Scientist: What is the target?

Colleague: A Cyclobacteriaceae protein annotated as glycyl-tRNA synthetase, possibly just one domain. The site is a largely hydrophobic face of strands, bordered by loops. Every structure and outcome we discuss is a computed prediction, with no measurement behind it.

Scientist: Here is the target: MTTKHIIFFCFLTMGIGLTAKAQVSVGVYKSSVFTHLGVGTDPEKKYFGEVRLFAGDWLNNYFGAEVLGQRNFSQTEWYNFSAGLMVGYHEFNEGMVGIPAFFSIKPLQANTNLSLVLEATPFVAYSSVHLRGSIGVRYFLRKE

And the starting 65-residue minibinder: SPFSAAGLSPEQMEELQRYQAEQNAKAFSLFFKIFKAAEKRYPNGDKDAPDEAEELFLELLEVLL

Here is the predicted structure of the unmutated complex.
């Protein structure tokens, strides 16, 4: 079990524990290099936030954390478009600031708390501009 | 090198990168197929019937995992 898998498991366990008690979202997002695990607020609100932890697949213990704040600009019964600000830190890239854009859809009619999320995030690290793309799944734990 | 730690030769690393690119393109294509399938069911969704968006979503999950 690599250090990356241990870190991923620990955050998955912590994320599950937090969401069991509150109205929060949990998401897993995959890019070409990193996997992100996130815990956030209600993504159906005009403004919502998320804290993410992420690590590379086989790279030496490269991991990071980021905080995202987002605004929903377009919402329908089955899709949302949102964008906002990300600030973060990664062991290799150090400080990061970006503008994430999300397009999310609800693939299941029976359970609209589950979203499929497409992300594109231009960001700055090391005074260079980078682009991150990801696809992931997000579930909102709704209090009855 | 990080590839030596993973036990991969340069040839194996190139094949892995090609595979990942193919899976990413497939995932992107499936995302938009799911979007189009979901669009067709609104406002006329039938909660009791299987639909194309749900089948495609399961396929996308296989690609992501």
């Amino acid at each position: 079990m690599t250090t990356k898998h241990i870190i991923f498991f620990c955050f998955l366990t912590m994320g599950i524990g937090l969401t069991a008690k509150a109205q929060v979202s949990v998401g897993v997002y995959k890019s070409s290099v990193f996997t992100h695990l996130g815990v956030g607020t209600d993504p159906e609100k005009k403004y919502f936030g998320e804290v993410r932890l992420f690590a590379g697949d086989w790279l030496n213990n490269y991991f990071g954390a980021e905080v995202l704040g987002q605004r929903n600009f377009s919402q329908t019964e089955w899709y949302n478009f949102s964008a906002g600000l990300m600030v973060g830190y990664h062991e290799f890239n150090e400080g990061m600031v970006g503008i994430p854009a999300f397009f999310s859809i609800k693939p299941l009619q029976a359970n609209t708390n589950l979203s499929l999320v497409l992300e594109a995030t231009p960001f700055v690290a090391y005074s260079s501009v980078h682009l991150r793309g990801s696809i992931g799944v997000r579930y909102f734990l709704r209090k009855e | 090198s990080p590839f030596s730690a993973a036990g991969l030769s340069p040839e194996q690393m190139e094949e892995l990168q090609r595979y990942q690119a193919e899976q990413n393109a497939k995932a992107f294509s499936l995302f938009f197929k799911i979007f189009k399938a979901a669009e067709k069911r609104y406002p006329n969704g039938d909660k009791d019937a299987p639909d194309e968006a749900e089948e495609l979503f399961l396929e996308l999950l296989e690609v992501l995992l």

How do they meet?

Colleague: The binder's second helix lays F28, F31, I34 and F35 across target F103, I105, L116 and L118, and reaches target W78. Its third helix puts F57 against target P107, L108 and L114.

Scientist: Does the F3Y/N24M/A38T variant bind more tightly than the starting design?

Colleague: Yes, more tightly in the prediction, so it becomes the parent sequence. Binder N24 only grazes target S32, whereas the longer, nonpolar methionine packs against target S31 and S32. T38 keeps the contact with target W78, while Y3 loosens on target W58. Methionine may supply the gain, but it isn't tested alone.

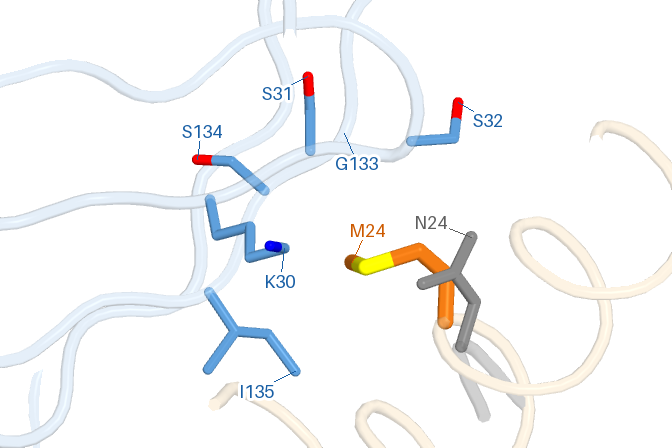
N24M near target K30, S31 and S32, with the old side chain gray, the new one orange and target residues blue. The close-ups each come from a single predicted structure, whose polar contacts are dashed; the text counts only contacts that most of the models share.

Scientist: Tell me if F28Y/F35M/T38A/R41Y compromises binding.

Colleague: No, predicted binding is intact, though no better, so the parent stays. Binder Y28 still covers target L118 and I135, and M35 meets the same hydrophobic partners as phenylalanine. A38 retreats from target W78, and Y41 keeps only arginine's hydrogen bond to the target P107 backbone.

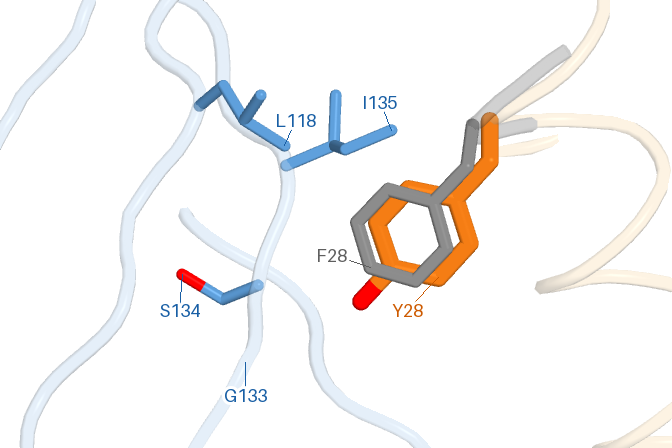
F28Y beside target L118, G133 and I135.

Scientist: Does K47H/A53E/F57D strengthen binding?

Colleague: No, predicted binding gets far weaker, with no reliable pose. Binder K47 and A53 hardly touch the target, but F57 sits among target P107, L108, L114 and V137. Replacing that ring with a carboxylate probably costs most, since burying a charge is expensive.

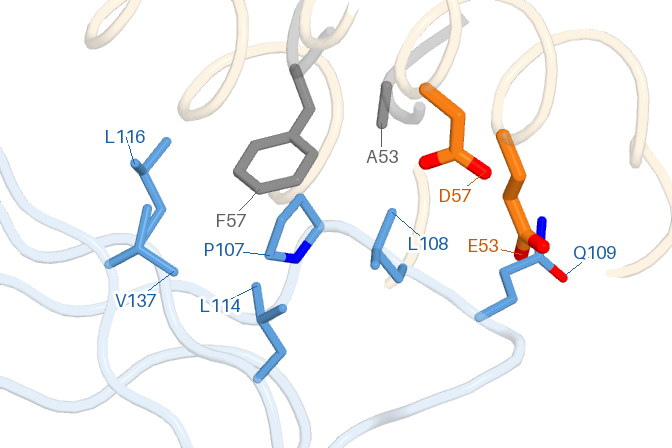
F57D and A53E, overlaid on the parent's pose, near target P107, L108 and L114.

Scientist: Is P2N/G7K/F35M/E39K predicted to be the better binder?

Colleague: No, predicted comparable, and it isn't kept. Binder N2 loses proline's contact with target F92, and K7 finds no partner. M35 again packs against target W78, F103 and I105, suggesting a flexible hydrophobe can substitute there. K39 rests on target W78, as glutamate does.

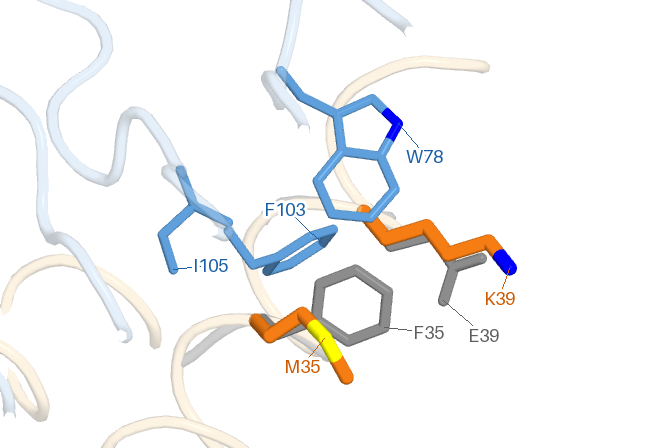
F35M and E39K with target W78, F103 and I105.

Scientist: What's the likely effect of Q20E/L60Y/L61W?

Colleague: A predicted loss in binding, despite new contacts. Binder E20 trades a hydrogen bond with target D57 for a salt bridge to target K30, while remaining near that aspartate's negative charge. Y60 extends from target L116 to I135, G136 and V137, and W61 packs on V137. Binder F32 loses target L118, so the bulky rings may shift the fit.

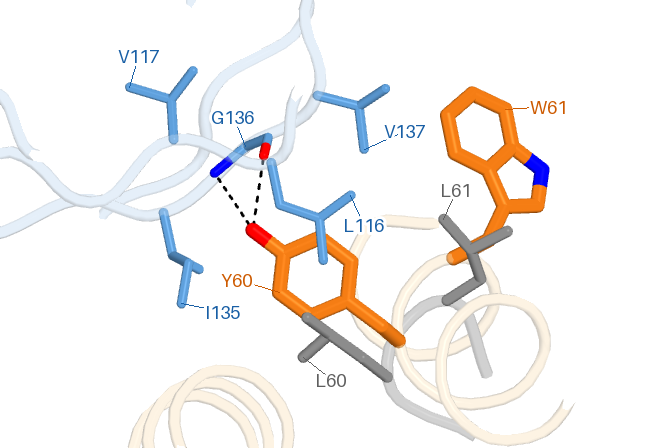
L60Y and L61W near target L116, I135, G136 and V137.

Scientist: Does P2H/E39R/D51K bind more tightly than the parent sequence?

Colleague: No, just as tightly in the model, so the parent stands. Binder H2 lets go of target F92, K51 loses a faint touch on target Q109, and R39 still lies against target W78. The lost contacts seem peripheral.

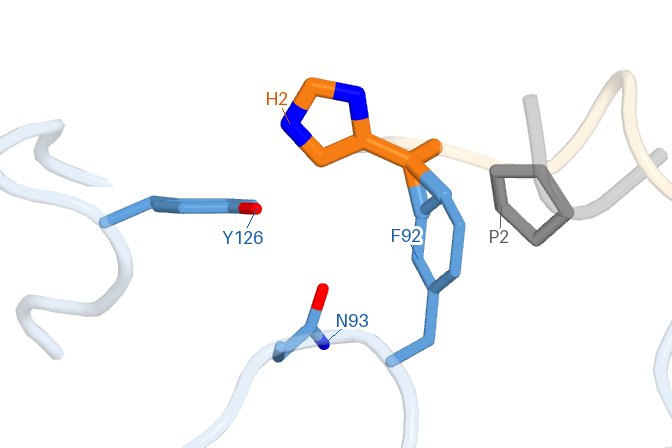
P2H near target F92, N93 and Y126, with the parent overlaid on the variant's pose.

Scientist: Tell me if Q17M/Q20E/F28Y/P50G compromises binding.

Colleague: It doesn't; it strengthens predicted binding, and this is the new parent sequence. Binder E20 again pairs with target K30, despite target D57 nearby, and also packs on target S32. Y28 holds target L118 and I135, while positions 17 and 50 make no lasting contact before or after. The salt bridge may help, but Q20E and F28Y each appear earlier without a gain, so neither earns sole credit.

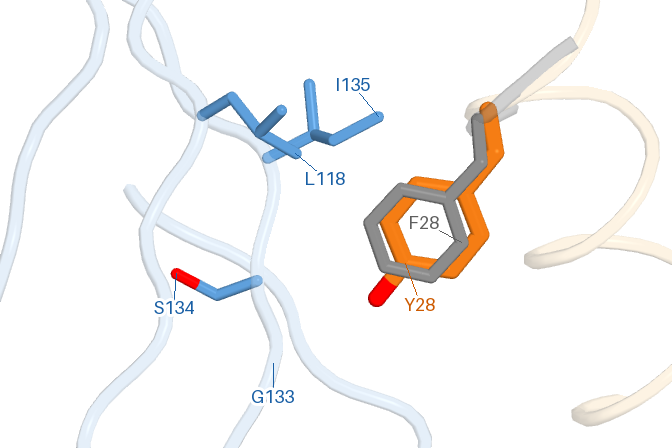
F28Y with target L118, G133, S134 and I135.

Scientist: Does A27D/R41Q/L61K strengthen binding?

Colleague: No, modelled binding gets weaker. Binder Q41 keeps the hydrogen bond to the target P107 backbone but loses the one to K106. D27 puts a charge beside target I135, and K61 gives up leucine's light touch on target V137. Charges may suit that nonpolar edge poorly.

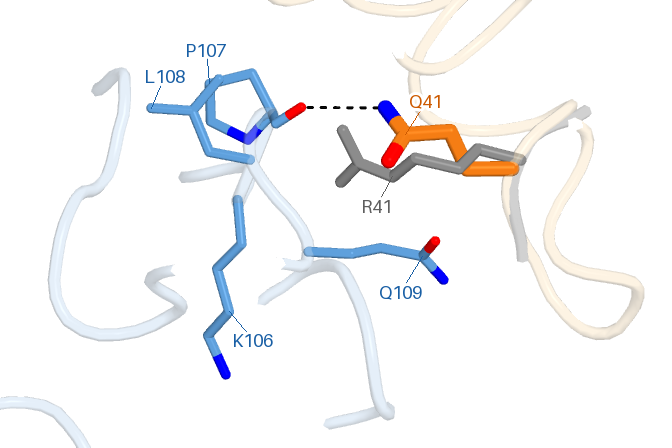
R41Q beside target K106, P107 and Q109.

Scientist: Is L16I/L61D predicted to be the better binder?

Colleague: No, predicted worse. Binder L16 packs against target W58, which the beta-branched isoleucine only brushes. D61 loses target V137, and aspartate also favors helices less than leucine does. Either mutation could be responsible.

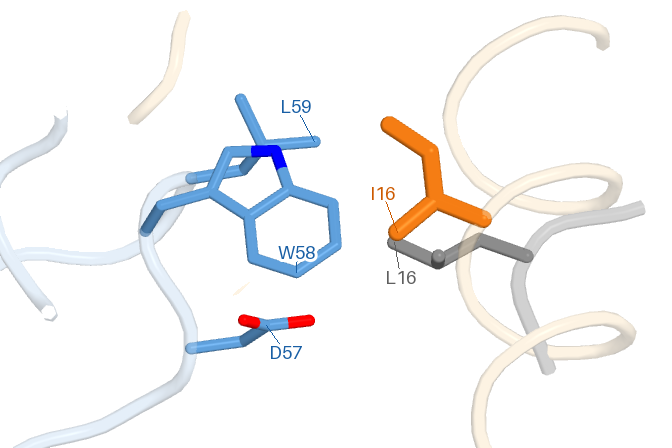
L16I near target D57, W58 and L59.

Scientist: What's the likely effect of A27V/T38Y/Y42W?

Colleague: A large predicted loss, without a dependable pose. All three mutations add bulk, at binder 27 near target I135 and at 38 and 42 against target W78. Crowding around that tryptophan is plausible, though only an inference.

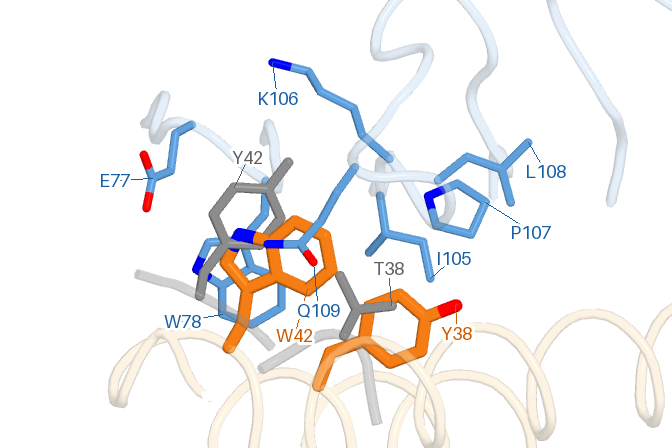
T38Y and Y42W near target E77, W78 and P107.

Scientist: Does A5V/R41Y bind more tightly than the parent sequence?

Colleague: No, about as tightly by prediction, so it isn't adopted. Binder V5 loses a marginal contact with target Y62. Y41 exchanges arginine's backbone hydrogen bonds for one to target Q109, while binder Y42 picks up the target K106 backbone, perhaps compensating.

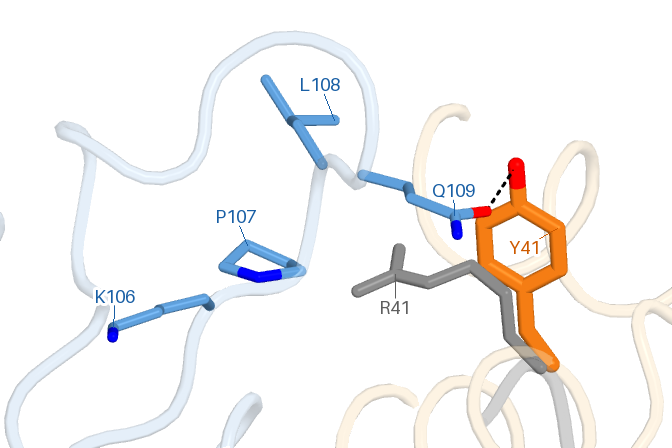
R41Y with target K106, P107 and Q109.

Scientist: Tell me if E20A/F35Y/L64V compromises binding.

Colleague: Yes, predicted binding is compromised. Binder A20 cannot form the salt bridge to target K30, and the shorter V64 only skims target I135, where leucine packs. Y35 keeps phenylalanine's partners but brings a hydroxyl to a hydrophobic patch. Each could contribute.

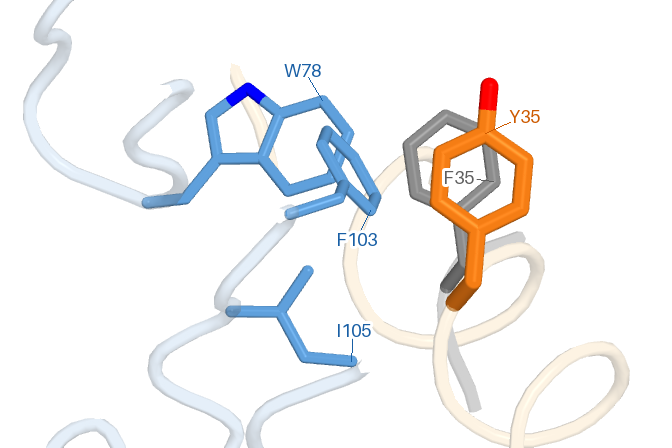
F35Y against target W78, F103 and I105.

Scientist: Does Y3V/A5K/F31M/L64F strengthen binding?

Colleague: No, predicted binding is much weaker, and the placement becomes uncertain. Binder F31 spans target F103, I105, L116 and L118, and methionine may not replace that broad ring. But the mutations also disturb binder Y3 on target V33 and W58, A5 near target Y62, and L64 on target I135, so blame is unresolved.

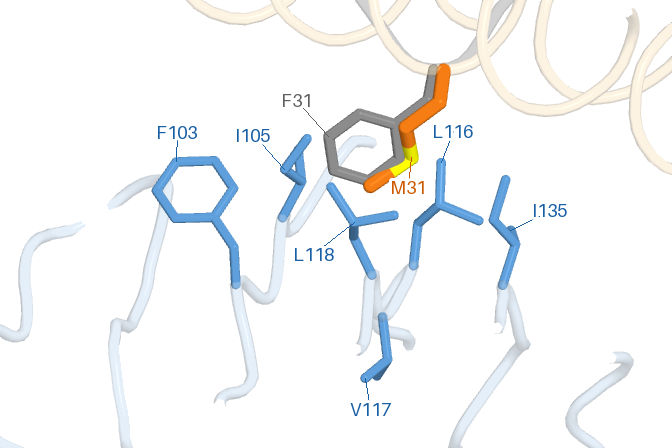
F31M among target F103, I105, L116 and L118.

Scientist: Is Y42R/L64W predicted to be the better binder?

Colleague: No, predicted worse. Binder R42 keeps target W78 but loses tyrosine's packing on target E77. W64 still meets target I135 and adds hydrogen bonding to target K30, yet binder M24 loses its contact with that lysine. The tryptophan may simply displace existing packing.

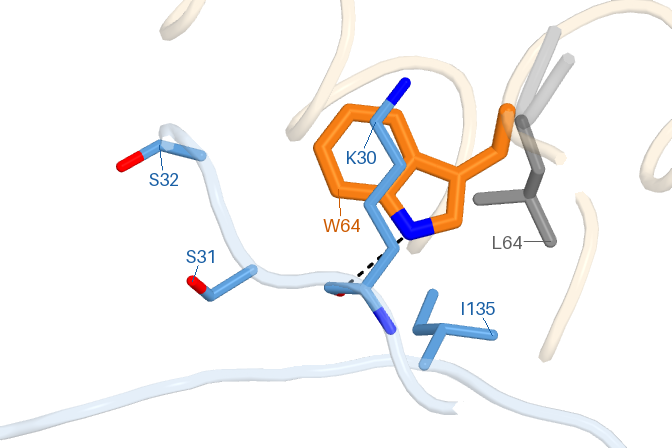
L64W near target K30, S31 and I135.

Scientist: What's the likely effect of A6D/E20L/A27F/T38S?

Colleague: A large loss in predicted binding, with no convincing pose. Binder D6 puts a charge where alanine packs on target L59, and L20 cannot pair with target K30. F27 adds a ring beside target I135, and S38 removes a methyl beside target W78. Their effects can't be separated.

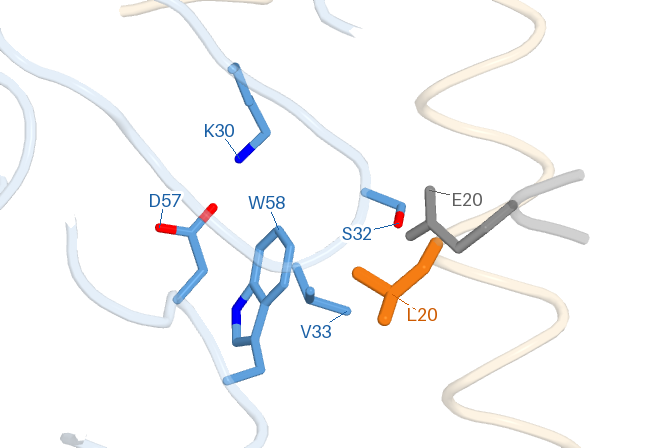
E20L near target K30, S32 and D57.

Scientist: Does Y3H/A5E/I34Y/F57Y bind more tightly than the parent sequence?

Colleague: No, far less tightly in the prediction, which settles on no pose. Binder I34 fits against target I105 and L116, and F57 against the patch around target L114. Tyrosines there add bulk and polarity to probably snug sites, although the first-helix mutations near target W58 and Y62 may also matter.

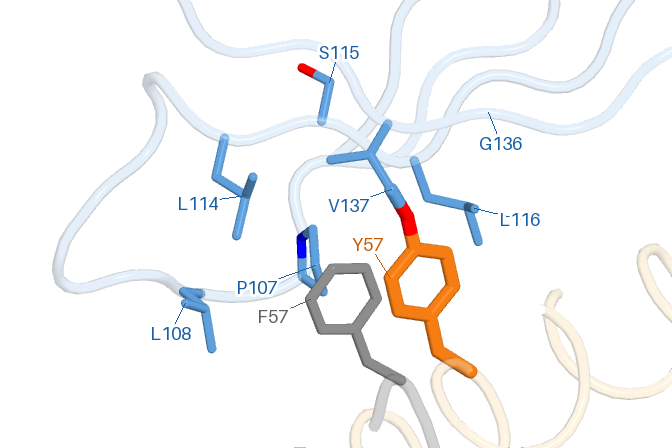
F57Y among target P107, L108, L114 and V137.

Scientist: Tell me if Y28M/T38F/E39V compromises binding.

Colleague: Yes, severely in the model, leaving no trustworthy pose. Binder 28 loses its ring over target L118 and I135, while 38 and 39 both change against target W78. A large aromatic at 38 again accompanies a steep drop, which fits crowding without proving it.

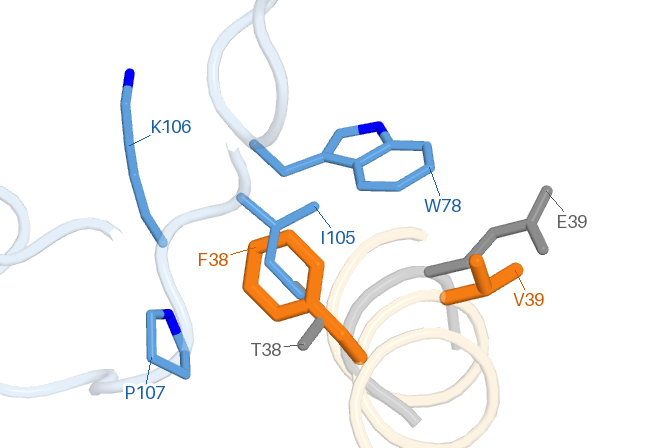
T38F and E39V near target W78, I105 and P107.

Scientist: Does E39K/P43E strengthen binding?

Colleague: Yes, it strengthens predicted binding and becomes the parent sequence. Binder K39 still packs on target W78, E43 brushes that residue where proline has no steady contact, and binder E54 gains a hydrogen bond to the target Q109 backbone. E39K appears earlier without a gain, so removing a helical proline, or pairing K39 with E43 a turn away, may steady the helix. Neither idea is isolated.

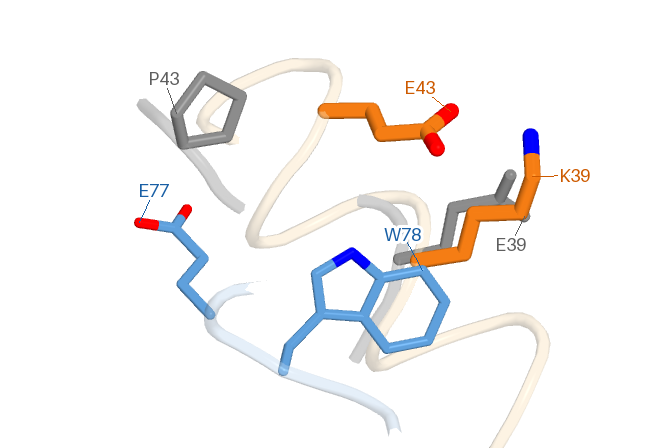
E39K and P43E beside target E77 and W78.

Scientist: Is L16A/Y42F/A53V/L60I predicted to be the better binder?

Colleague: No, predicted comparable, so the parent remains. Binder A16, F42 and I60 keep their contacts with target W58, E77/W78 and L116 respectively, suggesting the hydroxyl at 42 is dispensable. V53 packs more closely on target P107, but binder E54 loses target L108 and Q109.

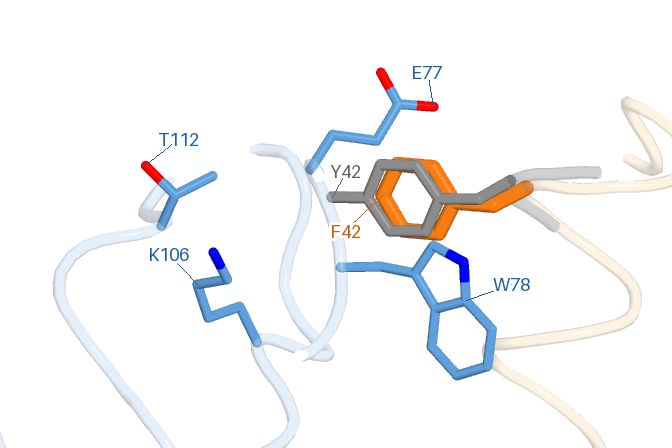
Y42F near target E77, W78 and K106.

Scientist: Which design is best overall?

Colleague: The one carrying F3Y/Q17M/Q20E/N24M/F28Y/A38T/E39K/P43E/P50G. It is predicted to bind far better than the start, with a confidently modelled interface.

Its sequence is: SPYSAAGLSPEQMEELMRYEAEQMAKAYSLFFKIFKATKKRYENGDKDAGDEAEELFLELLEVLL

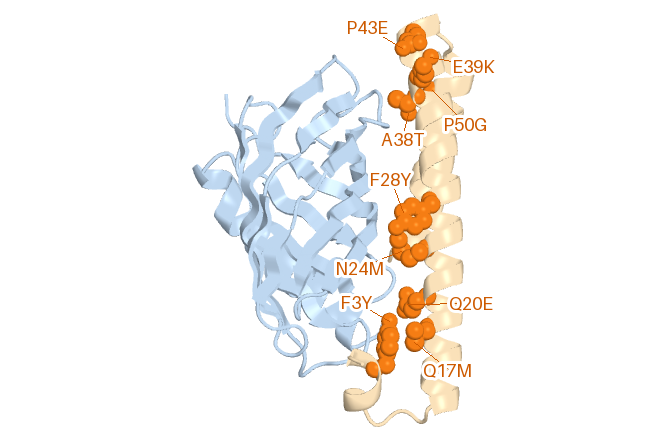
The final complex, with the target pale blue, the binder pale orange and side chains that differ from the start as orange spheres.

Scientist: What does this target want from a binder?

Colleague: The predictions favor a well-fitted hydrophobic core: binder F31, I34 and F35 over target F103, I105 and L116, an aromatic at 28 on target L118, and F57 against target P107, L108 and L114. Methionine appears tolerated at 35, and medium aliphatic side chains suit 60 and 64.

At the edges, they favor binder M24 along target K30 to S32, and E20 paired with target K30. Around target W78, they favor threonine at 38, phenylalanine or tyrosine at 42, and K39 together with E43.

They disfavor charge at binder 57 or 61, replacing alanine at 27, and large rings at 38, 60 or 64, where even added contacts bring no predicted gain. Because the mutations come in groups, these preferences for individual positions remain inferences.